The target was a Knr4/Smi1-like domain-containing protein from an unclassified Methylomonas.

Target sequence: MRERAMETEIIESAVPLSESDIERIEERIGIKLPSELKMFLLKSNGGKPKPDTVCFEGEYFDSVAFFYGEEFRSYVSDLILSTENYRDLIPGHYLPFGESLGGNVYCLSLKDEDYGAVYYWDHEMANYDGEPWEENMTKLSNALSEFIDGLHEECA

Starting minibinder: MERVKIKATFGDIEIEKIIEVDEDSSEEIKDAYRDVRLELYEEALKKGSTIKEIKENYKVDEKWI

Predicted complex (target, then binder):
């Protein structure tokens, strides 16, 4: 019998956020959360996925270490603070929502052409000497639900 | 029994964890990667570094021993 997970579980989450918590977050960051992220936070406030492996074009790409939340583990995993911390490092039309094991950042696109698509920010290739650029961004999937449902124990 | 050292560094800050591993220790290794990085970030932030400085310059390595 295969031991492959059929459905991604989110573990180690804090108390789910309420609608009023979401409104407060949106007010603080000045950005309306994409609907799939809002729905995710109403069910799972931070935490980590199981399985956690990101496959891209059939190959191992990275892992998800945790999703951002509120009033969770540390300042580094806080959604509001992370949005502020990355403001000058990630192009402004991306909204950070989680991190890889090595500290790369998963983001949702706020662009009209692919709103809600999942992108990956590679910290080693970022522009630390000027304006954020697109050179270190990789599009991984078209939607958050697709990204989470696509996580594996291992690739192909 | 093998052991792996997971070490995060930034400037003169060094956080490490040694895990005794077997064929089924992948989750423990992943947890160690996350934990050393988060501890490094918190110590660096406490000393006055910014997330930008840390992201630009930190490293995480593994070494089998």
């Amino acid at each position: 019998m295969r031991e492959r997970a059929m459905e991604t579980e989110i573990i180690e989450s804090a108390v789910p956020l309420s609608e009023s918590d979401i409104e407060r977050i949106e007010e603080r960051i000045g950005i309306k959360l994409p609907s799939e992220l809002k729905m995710f936070l109403l069910k799972s406030n931070g935490g980590k996925p199981k399985p956690d492996t990101v496959c891209f074009e059939g190959e191992y790409f990275d892992s998800v270490a945790f999703f951002y939340g509120e009033e969770f583990r540390s300042y580094v995993s806080d959604l509001i603070l992370s949005t502020e911390n990355y403001r000058d490092l990630i192009p402004g039309h991306y909204l950070p929502f989680g991190e890889s094991l090595g500290g790369n950042v998963y983001c949702l696109s706020l662009k009209d052409e692919d709103y809600g698509a999942v992108y990956y920010w590679d910290h080693e290739m970022a522009n630390y000497d000027g304006e954020p650029w697109e050179e270190n961004m990789t599009k991984l999937s078209n939607a958050l639900s697709e990204f989470i449902d696509g996580l594996h124990e291992e690739c192909a | 029994m093998e052991r792996v050292k997971i070490k995060a560094t930034f400037g003169d800050i060094e956080i490490e964890k040694i895990i005794e591993v077997d064929e089924d220790s992948s989750e423990e290794i992943k947890d160690a990667y996350r934990d050393v990085r988060l501890e490094l970030y918190e110590e660096a932030l406490k000393k006055g570094s910014t997330i930008k400085e840390i992201k630009e310059n930190y490293k995480v390595d593994e070494k089998w021993i």

Every structure and binding effect described here was predicted by computation, not measured.

Let's begin with Arg37Lys + Glu56Lys. On the binder's first helix, Arg37 formed a salt bridge with target Glu99 and hydrogen-bonded to the backbone of Ser100 and Leu101. On its second, Glu56 lay against target Tyr128, near Asp129. The variant was a poorer predicted binder than the baseline, our best design so far. Lys37 kept the salt bridge but lost the backbone bonds, probably because lysine lacks arginine's broad hydrogen-bonding head.

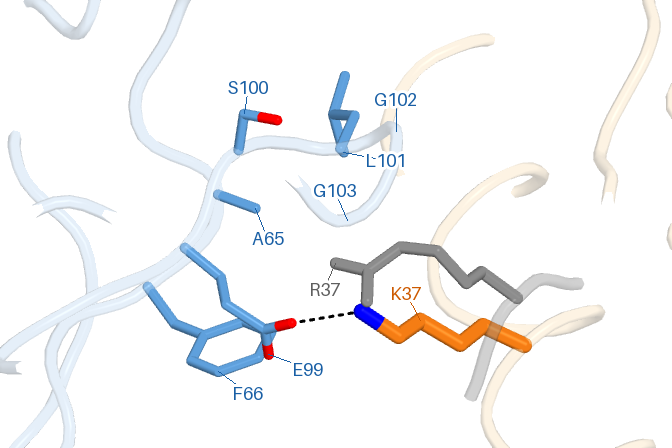
Arg37Lys near target Glu99, Ser100 and Leu101, with the old side chain gray, the new one orange and target residues blue. The close-ups each come from a single predicted structure, whose polar contacts are dashed; the text goes by what most predictions agree on, which may be fewer bonds.

Next came Tyr41Trp + Glu56Ala, replacing the first-helix ring against target Val76 and the glutamate against Tyr128. This gave a poorer predicted binder. Trp41 still met Val76, but Ala56 seemed too short to reach Tyr128, and binder Lys55 lost its salt bridge to target Glu99.

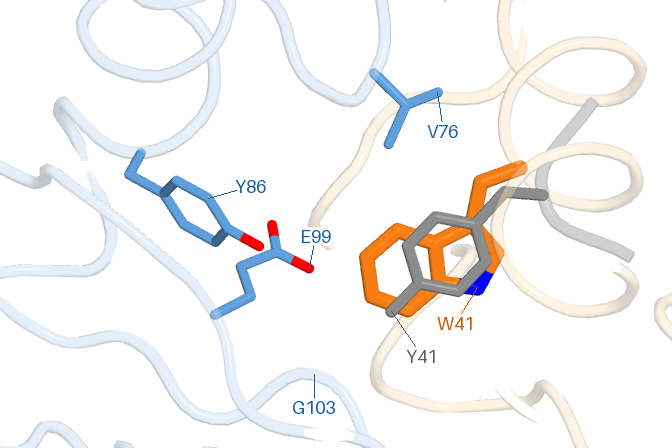
Tyr41Trp beside target Val76, Tyr86 and Glu99.

In Asp31Trp + Ile51His, the first-helix aspartate had paired with target Lys48, and the second-helix isoleucine had rested on Asn85 and Tyr86. The result was a far poorer predicted binder, with no reliable placement on the target. Losing a charge pair or making a hydrophobic contact polar could each have been responsible.

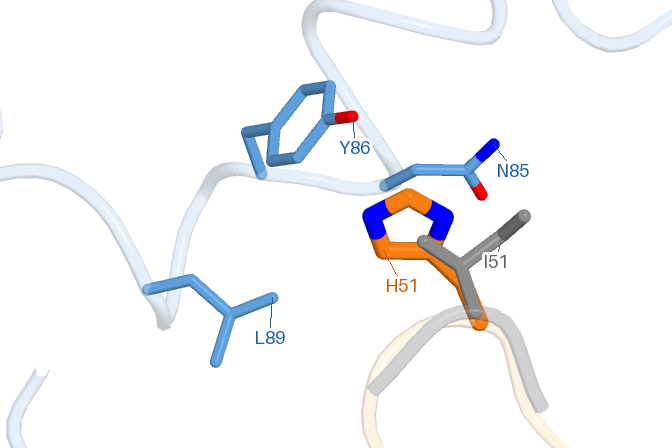
Ile51His overlaid on the baseline pose, near target Asn85, Tyr86 and Leu89.

Now consider Lys30His + Lys52Trp. Lys30, on the first helix, formed a salt bridge with target Asp52 and touched Leu101. Lys52, on the second, lay along target Leu89 and Tyr128, bonding to the latter's backbone. The variant was a much poorer predicted binder, and its position was uncertain. Rings may have been poor substitutes for these flexible, charged chains.

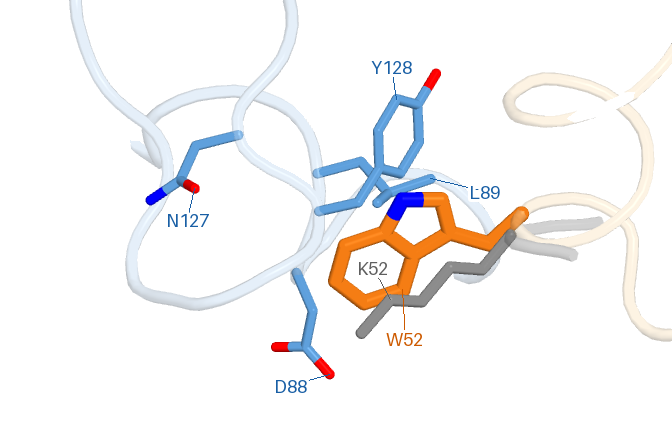
Lys52Trp overlaid on the baseline pose, near target Leu89 and Tyr128.

Arg37Tyr + Leu45Val changed the arginine bound to target Glu99 and the adjoining backbone, along with a first-helix leucine that made no lasting contact. This was a better predicted binder and became the baseline. Tyr37 hydrogen-bonded to Glu99 while its ring settled against Phe66, Val76 and Gly103. Val45 stayed clear, so the added hydrophobic packing at 37 was the likelier, though unproven, explanation.

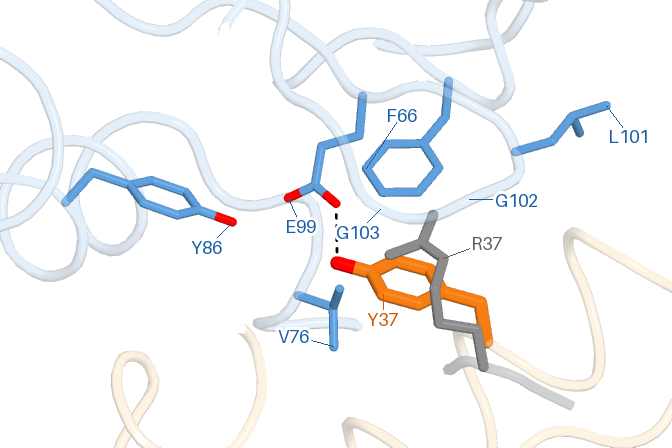
Arg37Tyr among target Phe66, Val76, Glu99 and Gly103.

With those mutations in place, Tyr41Phe + Glu56Val altered the residues against target Val76 and Tyr128, respectively. Out came a far poorer predicted binder. Both contacts survived, but binder Lys55 lost its packing on target Trp121 and its backbone bonds to His123 and Tyr128. Valine, which favors helices less than glutamate, may have disturbed its neighbor.

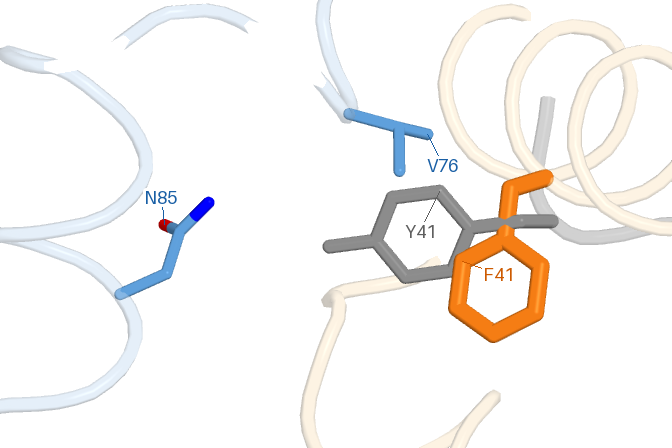
Tyr41Phe beside target Val76 and Asn85.

Then came Leu38Val + Ile51Met. Leu38, on the first helix, touched target Phe66 and Val76, while Ile51 touched Asn85 and Tyr86. The pair made a better predicted binder, and both were kept. Val38 held on to Val76, Met51 extended to Leu89, and binder Tyr41 gained a hydrogen bond to target Asn85. Methionine's reach may have helped, although the mutations were never separated.

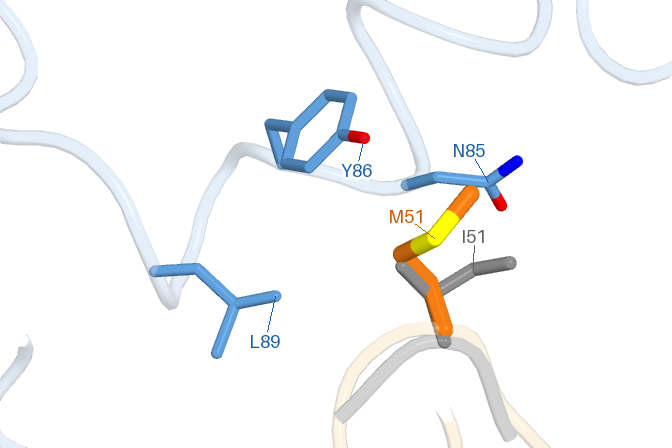
Ile51Met beside target Asn85, Tyr86 and Leu89.

Glu56Lys + Glu62Val reversed the charge beside target Tyr128 and Asp129 and replaced a strand residue outside the interface. It was a poorer predicted binder. You might expect lysine to pair with Asp129, but here it only lay against Tyr128. Binder Lys52 also traded its bond to the Tyr128 backbone for a salt bridge with target Asp88, perhaps an unfavorable exchange.

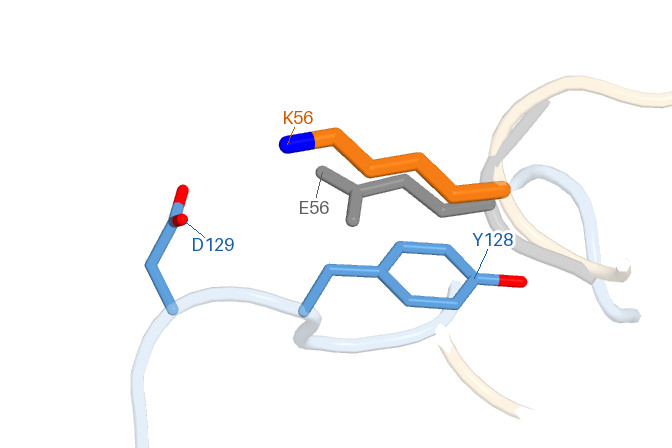
Glu56Lys near target Tyr128 and Asp129.

Ser25Gly + Tyr33His took us back to the first helix, where Ser25 had no steady partner and Tyr33 leaned on target Leu101. This variant was a poorer predicted binder. His33 still touched Leu101, so the contacts offered no explanation. A smaller, more polar ring or a helix loosened by glycine could have mattered.

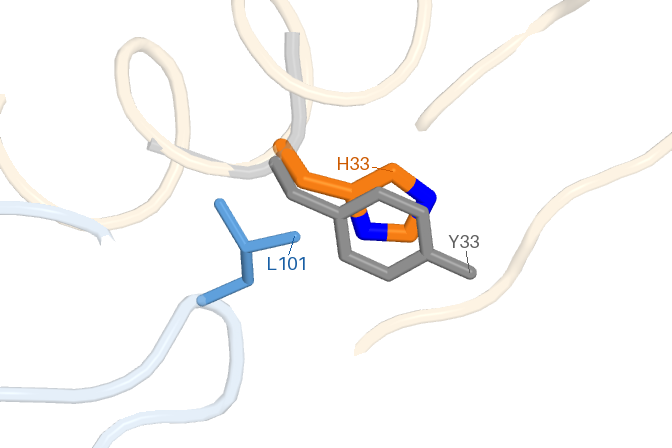
Tyr33His beside target Leu101.

Lys52Val + Glu56Tyr replaced second-helix residues that both lay against target Tyr128, with Lys52 also reaching Leu89. The outcome was a far poorer predicted binder. Tyr56 met Tyr128, but Val52 retained only Leu89, and binder Lys55 slipped off target His123. Valine presumably could not supply lysine's length or its hydrogen bond.

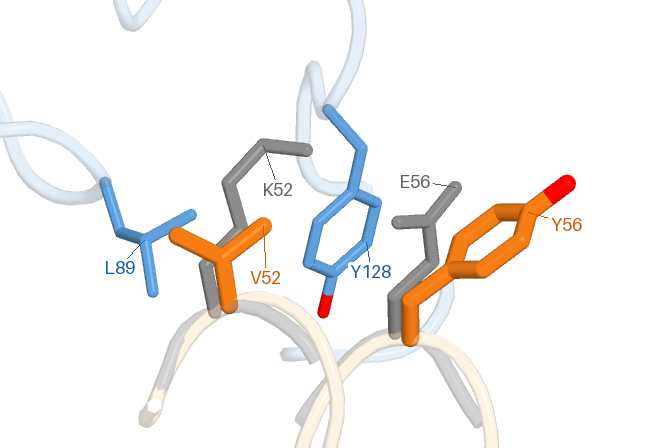
Lys52Val + Glu56Tyr near target Leu89 and Tyr128.

In Lys30Glu + Tyr37Phe, the lysine had been paired with target Asp52, and the tyrosine hydrogen-bonded to Glu99. This produced a much poorer predicted binder that could not be placed with confidence. Putting a negative charge beside Asp52 was a plausible cause, though the missing hydroxyl could have contributed.

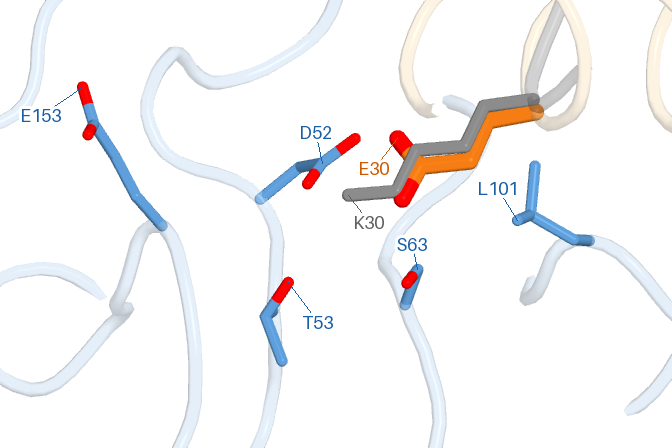
Lys30Glu overlaid on the baseline pose, near target Asp52, Thr53 and Glu153.

What about Glu27Met + Glu42Leu? Both sat on the first helix, Glu27 near the like-charged target Asp52 and Glu42 hydrogen-bonded to Ser74. The variant was a far poorer predicted binder, without a dependable bound structure. Any relief from repulsion was apparently outweighed, perhaps because these sites needed polar side chains.

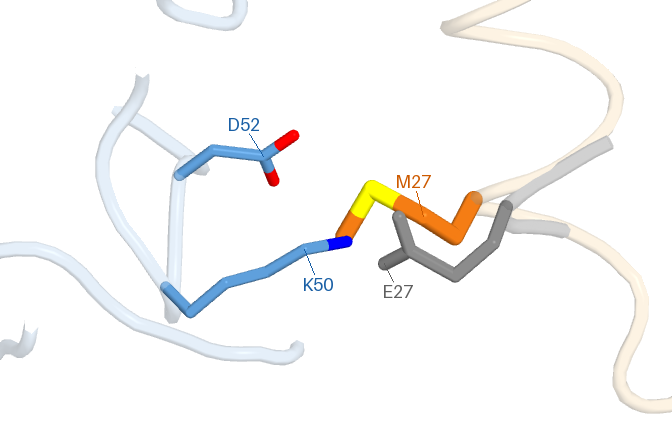
Glu27Met overlaid on the baseline pose, near target Lys50 and Asp52.

Val21Pro + Tyr37Leu changed a loop residue away from the target and the ring touching target Phe66, Val76, Glu99 and Gly103. It yielded a better predicted binder, our new baseline. Leu37 nestled against Phe66 and Glu99, while binder Tyr41 switched its hydrogen bond from target Asn85 to Glu99. Position 37 thus seemed able to do without a polar group, though proline may also have helped by stiffening the loop.

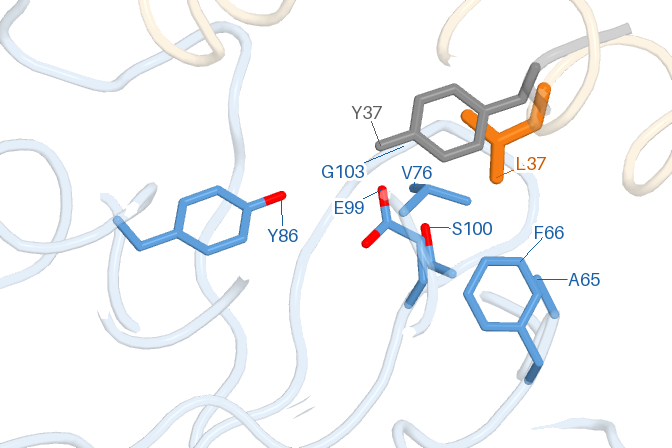
Tyr37Leu among target Phe66, Val76 and Glu99.

On that background, Tyr33Phe + Val38Tyr altered the ring on target Leu101 and the valine now touching both Phe66 and Val76. This was a poorer predicted binder. Phe33 kept its contact and Tyr38 additionally reached Arg73 and Ser77, but binder Leu37 lost Phe66 and Glu99. The bulky ring may have crowded out its neighbor.

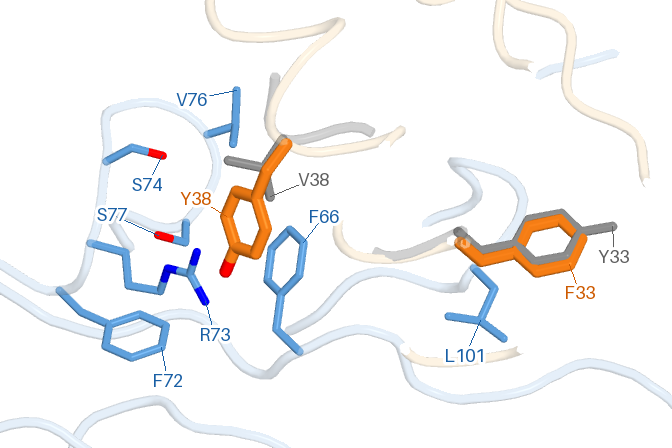
Val38Tyr + Tyr33Phe near target Phe66, Arg73, Val76, Ser77 and Leu101.

Next was Arg34Val + Met51Leu. In this baseline, first-helix Arg34 formed a salt bridge with target Asp52 and hydrogen-bonded to the backbone of Val64 and Ala65, while Met51 covered Asn85, Tyr86 and Leu89. The variant was a far poorer predicted binder. Leu51 preserved methionine's contacts, whereas Val34 merely rested on Ala65 and Phe66, pointing to arginine's lost polar network as the likely cost.

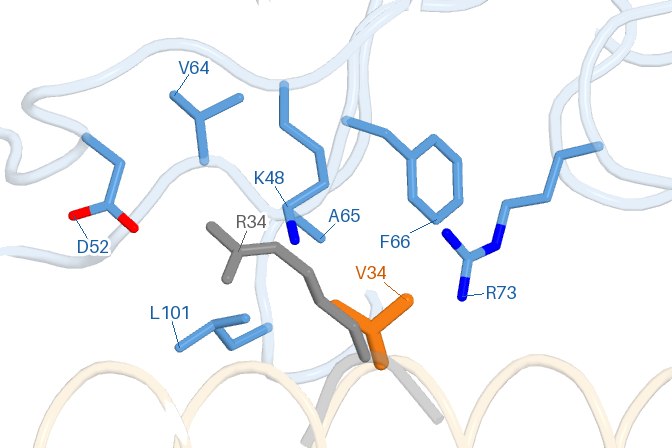
Arg34Val near target Asp52, Val64, Ala65 and Phe66.

Glu56Lys + Tyr58Phe changed the glutamate by target Tyr128 and Asp129 and a loop tyrosine resting on His123. The result was a comparable predicted binder, so the baseline stood. Lys56 now paired with Asp129 and Phe58 stayed on His123. That gain may have been offset as binder Leu37 lost its packing and Met51 left target Leu89.

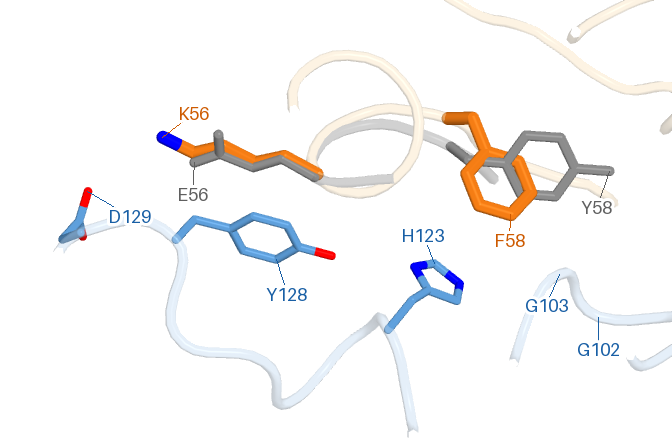
Tyr58Phe + Glu56Lys near target His123, Tyr128 and Asp129.

Leu37Arg + Glu56Lys replaced the leucine on target Phe66 and Glu99, along with that same glutamate beside Asp129. It gave a poorer predicted binder. Arg37 recovered its original polar bonds and Lys56 paired with Asp129, but position 37 no longer touched Phe66. Since the preceding variant had tolerated Glu56Lys, arginine was the likelier liability.

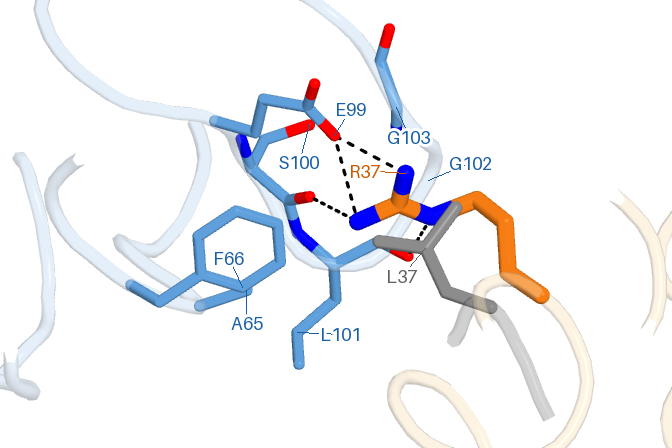
Leu37Arg near target Phe66, Glu99, Ser100 and Leu101.

The best design therefore carried Val21Pro + Arg37Leu + Leu38Val + Leu45Val + Ile51Met. It was a far better predicted binder than the starting design, with a confidently modelled interface.

Final sequence: MERVKIKATFGDIEIEKIIEPDEDSSEEIKDAYRDVLVELYEEAVKKGSTMKEIKENYKVDEKWI

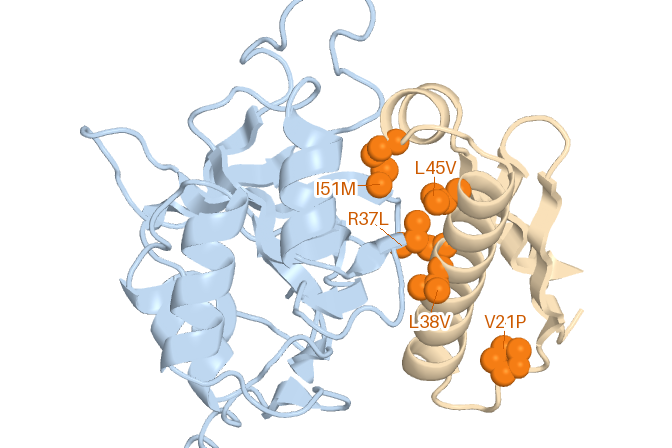
The final complex, with the target pale blue, the binder pale orange and side chains that differ from the start shown as orange spheres.

So what did this target want? Mutations came in pairs, so individual preferences remained inferences. Along the binder's first helix, the predictions favored a charged patch: Lys30 and Arg34 facing target Asp52, with Glu27 and Asp31 facing Lys50 and Lys48. Beside it, they favored modest hydrophobic residues, Leu37 and Val38, over target Phe66 and Val76, with Val45 on Tyr75. The binder's Tyr33 covered Leu101, its Tyr41 bridged Val76 and Glu99, and its Glu42 bonded to Ser74.

On the second helix, they favored a long hydrophobic residue at 51 across target Asn85, Tyr86 and Leu89, and lysine at 52 reaching Tyr128. Binder Lys55, never mutated, tied together target Tyr86, Glu99, His123 and Tyr128. No variant replacing binder Glu56 improved predicted binding, even when it gained a salt bridge. The changes to avoid, on these predictions, were stripping charges from the first-helix patch, putting a positive charge at 37 or a bulky ring at 38, and disturbing the contacts of Lys52 and Lys55.